User: The target is exosome complex component CSL4 homolog (exos-1) from Caenorhabditis elegans.

Target sequence: MLAETLVAPGDKVLDAIGEYRMGKGLYEANRRIFASVAGFVNVYGFRDKSDNLVQVIEVRRSEDQLDNELLPFHGAIVTAKVMAVGLRFAKCDIISIGDKVYKKRFSALLPKKKLRPLEPELSEPFKNFVRPNDYILAKVCEDAEIKDKFVLSIAEDELGVVLCRGRFGEPMQKVDWNTVVSTRTGKTEPRKMAKVPQKCTLPTQSVA

Starting antibody Fv, numbered sequentially along each chain: VH: EVQLVQSGAEVKKPGESLKISCKASGYSFTSYWIGWVRQMPGKGLEWMGIIYPGDSDTNYAGKFKDQVTISADKSISTAYLQWSSLKASDTAMYYCARYYDDSYGYFDLWGQGTLVTVSS VL: DIQMTQSPSSLSASVGDRVTITCRASQSISSYLNWYQQKPGKAPKLLIYAASSLQSGVPSRFSGSGSGTDFTFTISSLQPEDIATYYCQQSYSTPYTFGQGTKVEIK

Modelled complex:
């Protein structure tokens, strides 16, 4: 996984910038992207003036990481990793809030009823929306029945999967709001995609 | 009284079909998952699959997918486990259980079991 | 699929003994682990959910602990009625697999 990778100055971070905007702690040489400081790779999103979701890649020093005393709060937009998919819930780890990366991960649940705005018509399997190892842009919300975990929603069009990989670790490319395609096999998979620019997904960087 | 009552023991020959039942009472049948668990003679518990009777959403363990059919009839609060063609290896005790799927999931209510014996 | 490995497969202990059973998951399952008791000829019965939460009506001599991959089930003072096979089960990801079981007997 590229995010959370520890790098030193001069380490290669990417073979090409792709659709990411280059943030702090990086430089380009020979069309490749390198770390300019020691720290952790961080990927985050925000909305530009035209209301487009923009993804930024950067290297953060350890002192730039968020103190875990600031818990995810209701209404916050977070980046989370899907860890497992169950019957009614996906188990997720919140890794960042806005452009700030947490020092630790916070456990969260993504209920099936929070995958789309209209619950009564949702008969599709959970796996058609998210899968293990997907990264999602989600909103922290409350649930009357869930007391000891953070609860996430991807129901809004702007929320959903922002990074996913196929069975061979290859990047998947967005086809439309509910479909990705393998850059290796050409086969499609369903996902609930976040509304983002359609250019490309981040190429995989191996982590030791 | 909240309970799951299973159909009686079955003695069958290889190749025969079979449908065993699990009748729920004392709670809202359509509001909880019902799972099926196999226990082969002298062996441990195996999670076979689960159904949500409210919408018939089903999930099977890979080894049981296409080997059995899990279904429910919500008008009589009954879940079913069905084979189209039994094998001797299907000889086992079969339990149904209610799955409580809150923030943590577990089987909180079990049927008494149905012994299925398949022999020539 | 997540594989659940229990240890030991069987044990014998005296009334009053402390009994410890372990369960290891093939990957982290956080605290999504349940413990069931199955007495001979009977259906399983839930004892502990969420790794350490005691089900209503279960005697306090039963307890559970652990998180991640390694979990422990303890009977603080073994009683004659505790003769049973004990199973762990993960509820993290489908299929919700069981451990192989641990048979507990009285010496």
């Amino acid at each position: 996984m590229l995010a959370e990778t520890l790098v030193a100055p001069g380490d290669k971070v990417l073979d090409a910038i792709g659709e990411y905007r280059m943030g702090k702690g990086l430089y380009e040489a020979n069309r490749r992207i390198f770390a300019s400081v020691a720290g952790f790779v961080n990927v985050y999103g925000f909305r530009d003036k035209s209301d487009n979701l923009v993804q930024v890649i950067e290297v953060r020093r350890s002192e730039d990481q968020l103190d875990n005393e600031l818990l995810p709060f209701h209404g916050a937009i977070v980046t989370a990793k899907v860890m497992a998919v169950g019957l009614r819930f996906a188990k997720c780890d919140i890794i960042s809030i806005g452009d700030k990366v947490y020092k630790k991960r916070f456990s969260a649940l993504l209920p099936k009823k929070k995958l789309r705005p209209l619950e009564p018509e949702l008969s599709e399997p959970f796996k058609n929306f998210v899968r293990p190892n997907d990264y999602i842009l989600a909103k922290v919300c409350e649930d009357a029945e869930i007391k000891d975990k953070f609860v996430l929603s991807i129901a809004e069009d702007e929320l959903g999967v922002v990074l996913c990989r196929g069975r061979f670790g290859e990047p998947m490319q967005k086809v439309d709001w509910n479909t990705v395609v393998s850059t290796r096999t050409g086969k499609t998979e369903p996902r609930k995609m976040a509304k983002v620019p359609q250019k490309c997904t981040l190429p995989t960087q191996s982590v030791a | 009284e909240v309970q799951l009552v299973q159909s009686g023991a079955e003695v069958k020959k290889p190749g025969e079909s079979l449908k065993i039942s699990c009748k729920a009472s004392g709670y809202s049948f359509t509001s909880y998952w019902i799972g099926w668990v196999r226990q082969m003679p002298g062996k441990g518990l195996e999670w076979m699959g689960i159904i949500y009777p409210g919408d018939s959403d089903t999930n099977y363990a890979g080894k049981f997918k296409d080997q059995v059919t899990i279904s429910a009839d919500k008008s009589i609060s009954t879940a079913y486990l069905q084979w189209s063609s039994l094998k001797a290896s299907d000889t086992a005790m079969y339990y149904c259980a209610r799955y409580y799927d809150d923030s943590y999931g577990y089987f909180d209510l079990w049927g008494q079991g149905t012994l299925v014996t398949v022999s020539s | 699929d997540i594989q659940m490995t229990q240890s030991p497969s069987s044990l014998s202990a005296s009334v009053g003994d402390r009994v410890t059973i372990t369960c290891r998951a093939s990957q982290s399952i956080s605290s999504y682990l349940n413990w069931y008791q199955q007495k001979p000829g009977k259906a399983p019965k839930l004892l502990i959910y969420a790794a350490s939460s005691l089900q209503s009506g279960v005697p306090s001599r039963f307890s559970g602990s652990g998180s991640g991959t390694d979990f422990t089930f303890t009977i603080s003072s073994l009683q004659p009625e505790d003769i049973a096979t004990y199973y762990c089960q993960q509820s993290y990801s489908t299929p919700y697999t069981f451990g192989q079981g641990t048979k507990v007997e009285i010496k």

All structures and binding changes here are computed predictions, not measurements.

The first variant changes VH Tyr99 to Phe and Asp102 to Leu, both in CDR-H3. What happens?

Model: The starting design has no reliable pose, so neither original residue has contacts to describe. Predicted binding is just as poor with the mutations. The variant finds no settled position either, and both are dropped.

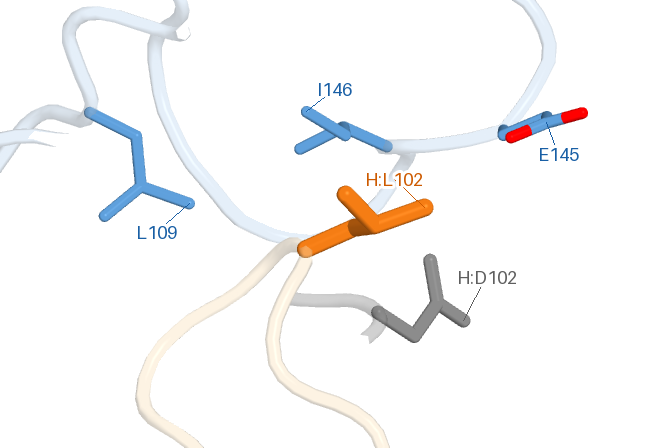
VH Asp102 to Leu near target Leu109, Glu145 and Ile146, with the old side chain gray, the new one orange and target residues blue. Throughout, dashed lines are the polar contacts of just the one model drawn; the discussion ignores those that don't recur across predictions.

User: What about VH Tyr99 to Phe with Ser103 to Glu, also in CDR-H3?

Model: That brings a large predicted gain and becomes the best design so far. A defined pose appears, with VH Phe99 against target Leu87, a natural hydrophobic pairing. VH Glu103 has no consistent partner, yet Phe99 did not rescue the previous variant, so neither mutation earns the credit alone.

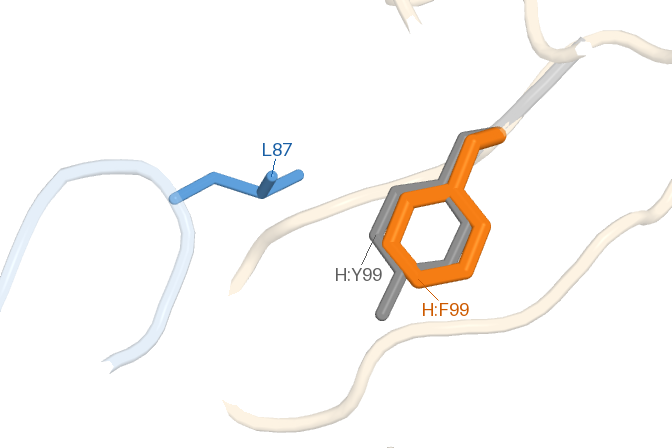
VH Tyr99 to Phe beside target Leu87, with the old binder overlaid on the new pose.

User: From there, take VH Asp102 to Ile, VL Gln27 to Glu and VL Ser93 to Asp.

Model: VH Asp102 has no stable contact, and VL Gln27 grazes target Met83. VL Ser93, in CDR-L3, rests on target Ala84 and hydrogen-bonds to the Val85 backbone. The result is probably a predicted loss, so nothing is kept. In a shifted pose, VH Ile102 meets target Phe89, VL Glu27 brushes Arg167, and VL Asp93 forms a salt bridge with Lys127. These may not repay lost packing on target Leu87 and Lys91.

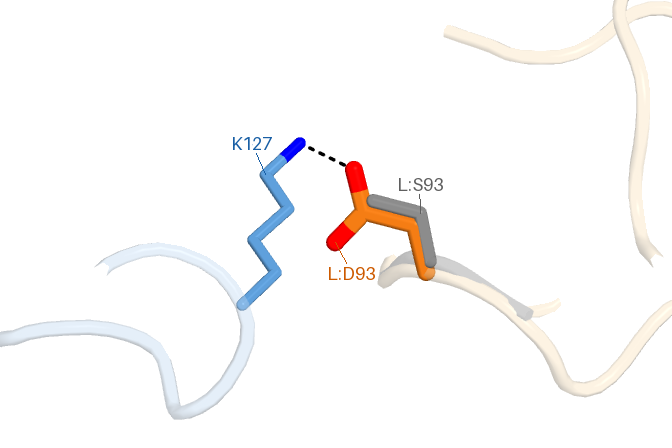
VL Ser93 to Asp beside target Lys127, with the old binder overlaid.

User: And VH Gly35 to Asn, Asn59 to Glu and Glu103 back to Ser?

Model: Of these, only Asn59 in CDR-H2 steadily touches the target, at Leu87. The variant is predicted to bind much more weakly and is discarded. No dependable pose remains. A charge beside hydrophobic Leu87 could be costly, but either other mutation could also be responsible.

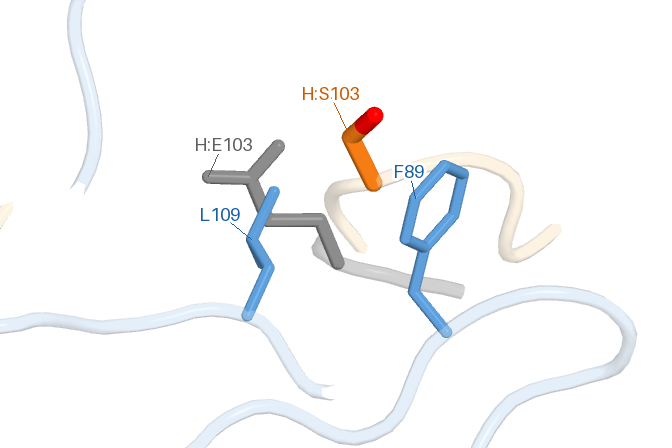
VH Glu103 to Ser near target Phe89 and Leu109, with the old binder overlaid.

User: How about VH Gly54 to Arg, Asp102 to Asn and Gly105 to Ser, plus VL Ser91 to Glu?

Model: None of the old residues has a lasting target contact. Together the mutations give a predicted gain, and all four carry forward. VH Arg54 pairs with target Glu121, VH Asn102 hydrogen-bonds to Glu145, and VH Ser105 stays free. VL Glu91 holds target Lys91 through a salt bridge and a backbone hydrogen bond. The pose shifts, bringing VH Glu103 onto the target while VL loses its bonds to Val85. Better charge matching plausibly explains the gain.

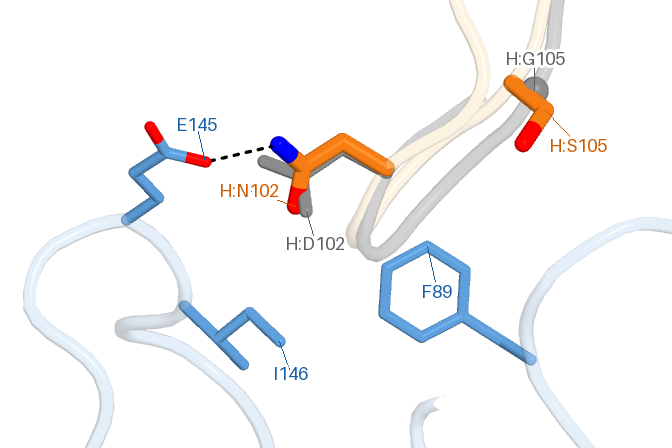
VH Asp102 to Asn and Gly105 to Ser near target Phe89, Glu145 and Ile146, with the old binder overlaid.

User: What does VH Glu103 to Tyr do alone?

Model: Glu103 now lies against target Leu109, Ile146 and the like-charged Asp148, and hydrogen-bonds to the backbone of Lys147, Asp148 and Lys149. Replacing it causes a large predicted loss, so Glu stays. The antibody docks differently, with Tyr103 against target Lys113, Pro117 and Leu118. Losing the carboxylate's hold on the backbone may release the earlier pose.

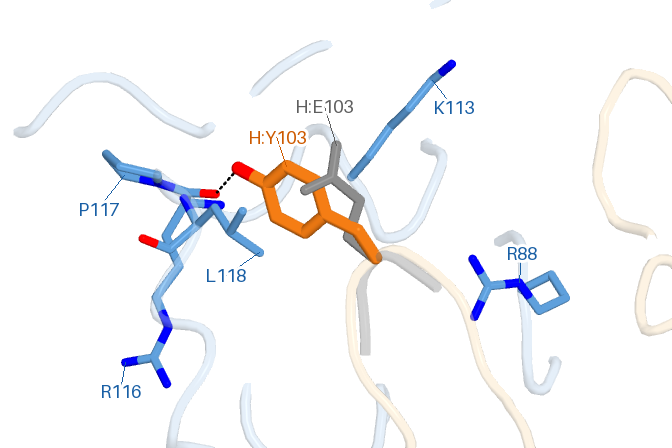
VH Glu103 to Tyr among target Arg88, Lys113, Arg116, Pro117 and Leu118, with the old binder overlaid.

User: Suppose VH Glu103 to Tyr comes with VH Leu109 to Tyr.

Model: Glu103 grips that same target loop, while VH Leu109 in CDR-H3 has no regular partner. Much weaker binding is predicted, and the pair is rejected. There is no trustworthy pose to inspect, but the second tyrosine apparently cannot compensate for the first.

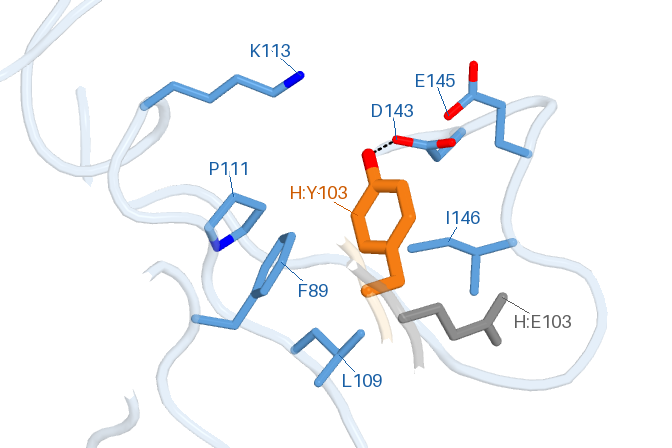
VH Glu103 to Tyr near target Phe89, Leu109, Glu145 and Ile146.

User: What about VH Tyr52 to Glu, with VL Glu91 to Tyr and Ser93 to Phe?

Model: VH Tyr52 leans on target Arg88, VL Glu91 pairs with Lys91, and VL Ser93 skims Ala84 and Val85. The predicted loss is large, so none is adopted. The pose becomes uncertain, perhaps because aromatic packing and a salt bridge disappear together.

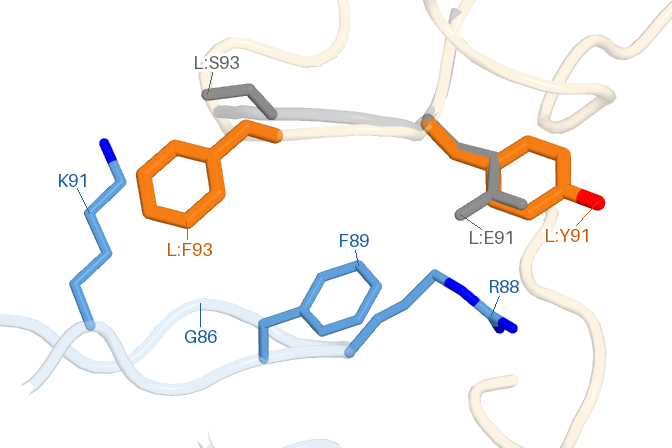
VL Ser93 to Phe and Glu91 to Tyr near target Gly86, Arg88, Phe89 and Lys91, with the old binder overlaid.

User: And VH Glu103 to Tyr with VH Arg54 to Gly and Ser105 to Gly?

Model: Arg54 bridges to target Glu121, Glu103 holds the loop around target Asp148, and Ser105 is unengaged. This variant is predicted to bind far more weakly and is set aside. It has no clear pose, possibly because two polar anchors are gone.

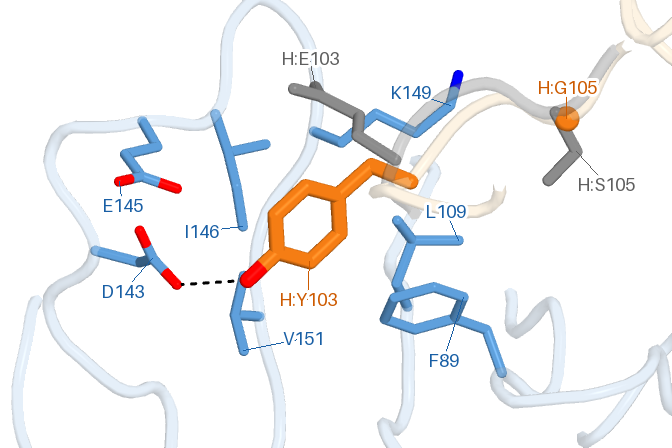
VH Glu103 to Tyr and Ser105 to Gly near target Phe89, Leu109, Ile146 and Lys149.

User: What about VH Glu103 to Tyr with VL Ser93 to Glu?

Model: VH Glu103 has those same backbone bonds, and VL Ser93 only brushes target Ala84 and Val85. The variant is predicted to bind more tightly and becomes the best design so far. In a shifted pose, VH Tyr103 lies against target Lys91, Ser107, Leu109 and Lys149, hydrogen-bonds to Asp93, and makes a backbone hydrogen bond to Lys91. A ring with a polar tip plausibly suits this mixed surface. VH Arg54 switches to target Glu145.

Since Tyr103 alone gives a predicted loss, VL Glu93 makes the difference here. It has no persistent target contact, so the contacts do not explain how.

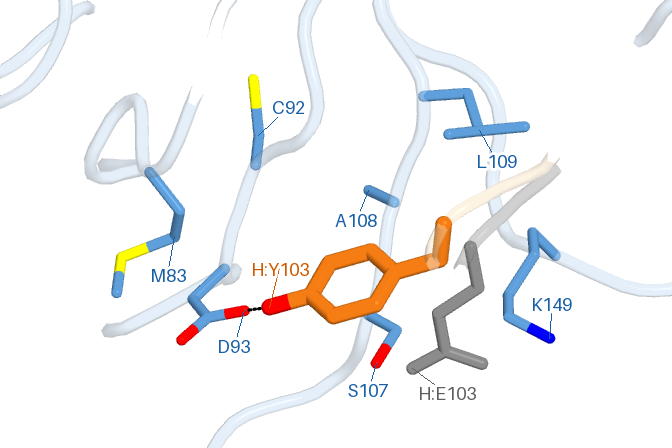
VH Glu103 to Tyr among target Asp93, Ser107, Leu109 and Lys149, with the old binder overlaid.

User: On that design, what do VH Leu109 to Tyr and VL Ser28 to Asp do?

Model: Neither old residue engages the target. Predicted binding is essentially unchanged, and the mutations are not kept. The new side chains also stay free, which probably explains this, although VH Tyr100 gains a hydrogen bond to target Asp148.

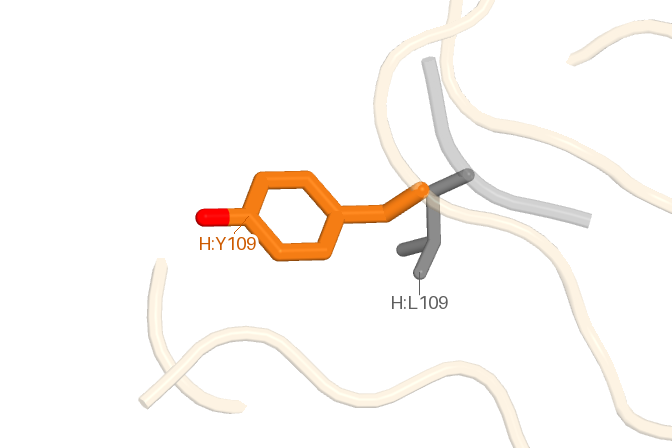
VH Leu109 to Tyr, with no target residue near enough to draw.

User: And VH Arg54 to Gly, with VL Glu93 to Asp and Thr94 to Tyr?

Model: VH Arg54 pairs with target Glu145, VL Glu93 is unengaged, and VL Thr94 grazes target Leu87. A large predicted loss follows, and all three are dropped. VL Asp93 bridges to target Lys127 and VL Tyr94 rests on Leu87, but VH Gly54 has no partner. VH Phe99 also leaves Leu87, and VH Tyr103 loses its backbone bond to Lys91. The lost contacts likely outweigh the new ones.

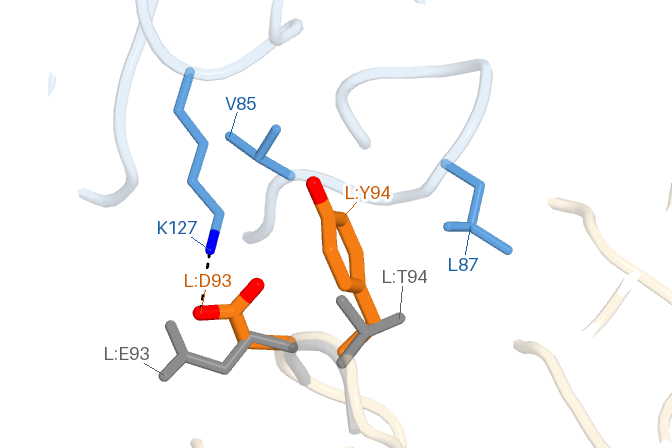
VL Thr94 to Tyr and Glu93 to Asp near target Val85, Leu87 and Lys127.

User: How about VH Asp55 to Glu, Asp101 to Glu and Leu109 to Tyr?

Model: Asp55 forms a salt bridge with target Arg88, Asp101 rests on target Phe89, and VH Leu109 is free. The prediction stays about level, so the best design so far stands. Glu101 packs along target Leu87, Arg88 and Phe89 and bonds to the backbone of the first two, while Glu55 and Tyr109 find no partner. VH Asp57 also loses its bridge to Arg88, so gains and losses may cancel.

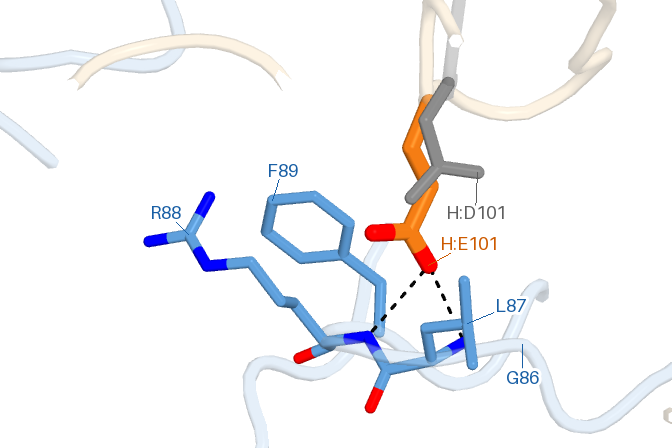
VH Asp101 to Glu beside target Gly86, Leu87, Arg88 and Phe89.

User: What about just VH Arg54 to Gly and VL Glu93 to Asp?

Model: Again, Arg54 bridges to target Glu145 and Glu93 has no steady partner. The pair is predicted to bind much more weakly and is not kept. Neither new residue engages the target. The missing salt bridge is a likely cause, though shortening VL Glu93 may also matter.

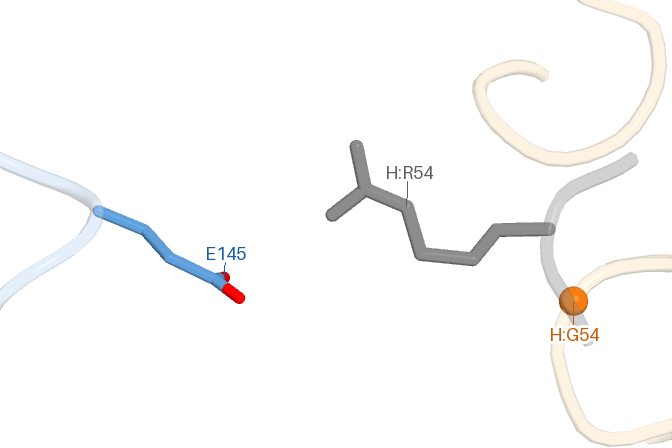
VH Arg54 to Gly near target Glu145.

User: Which design is best overall, and what does this target want?

Model: The best carries VH Arg54, Phe99, Asn102, Tyr103 and Ser105 with VL Glu91 and Glu93. It shows a large predicted gain over the start, with a confidently modelled interface.

Final design: VH: EVQLVQSGAEVKKPGESLKISCKASGYSFTSYWIGWVRQMPGKGLEWMGIIYPRDSDTNYAGKFKDQVTISADKSISTAYLQWSSLKASDTAMYYCARFYDNYYSYFDLWGQGTLVTVSS VL: DIQMTQSPSSLSASVGDRVTITCRASQSISSYLNWYQQKPGKAPKLLIYAASSLQSGVPSRFSGSGSGTDFTFTISSLQPEDIATYYCQQEYETPYTFGQGTKVEIK

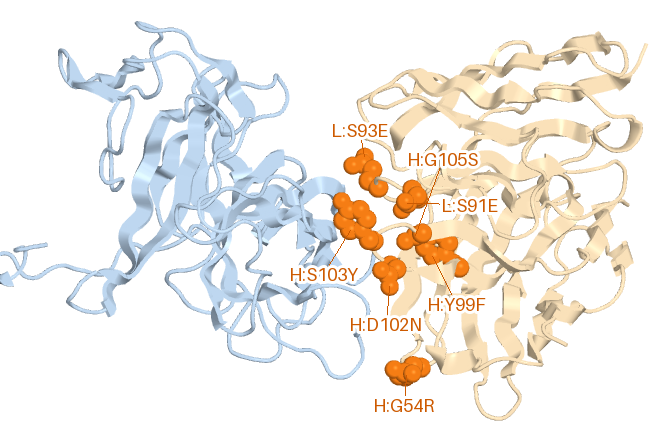
The final complex, with the target pale blue, the binder pale orange and side chains that differ from the start as orange spheres.

The predictions favor a largely hydrophobic cradle for target Leu87, formed by VH Trp33, Ile50, Asn59 and Phe99 with VL Tyr96. They also favor matched charges: VH Asp55 and Asp57 beside aromatic Tyr52 at target Arg88, VL Glu91 at target Lys91, and VH Arg54 at target Glu145. Aromatic VL Tyr32 and Tyr92 cover target Ala84.

At VH 103 they favor Glu, or better still Tyr, but Tyr only alongside VL Glu93. They disfavor combinations that remove VH Arg54 or VL Glu91, or that put an acid at VH 52 or 59, although none of those mutations is tested alone.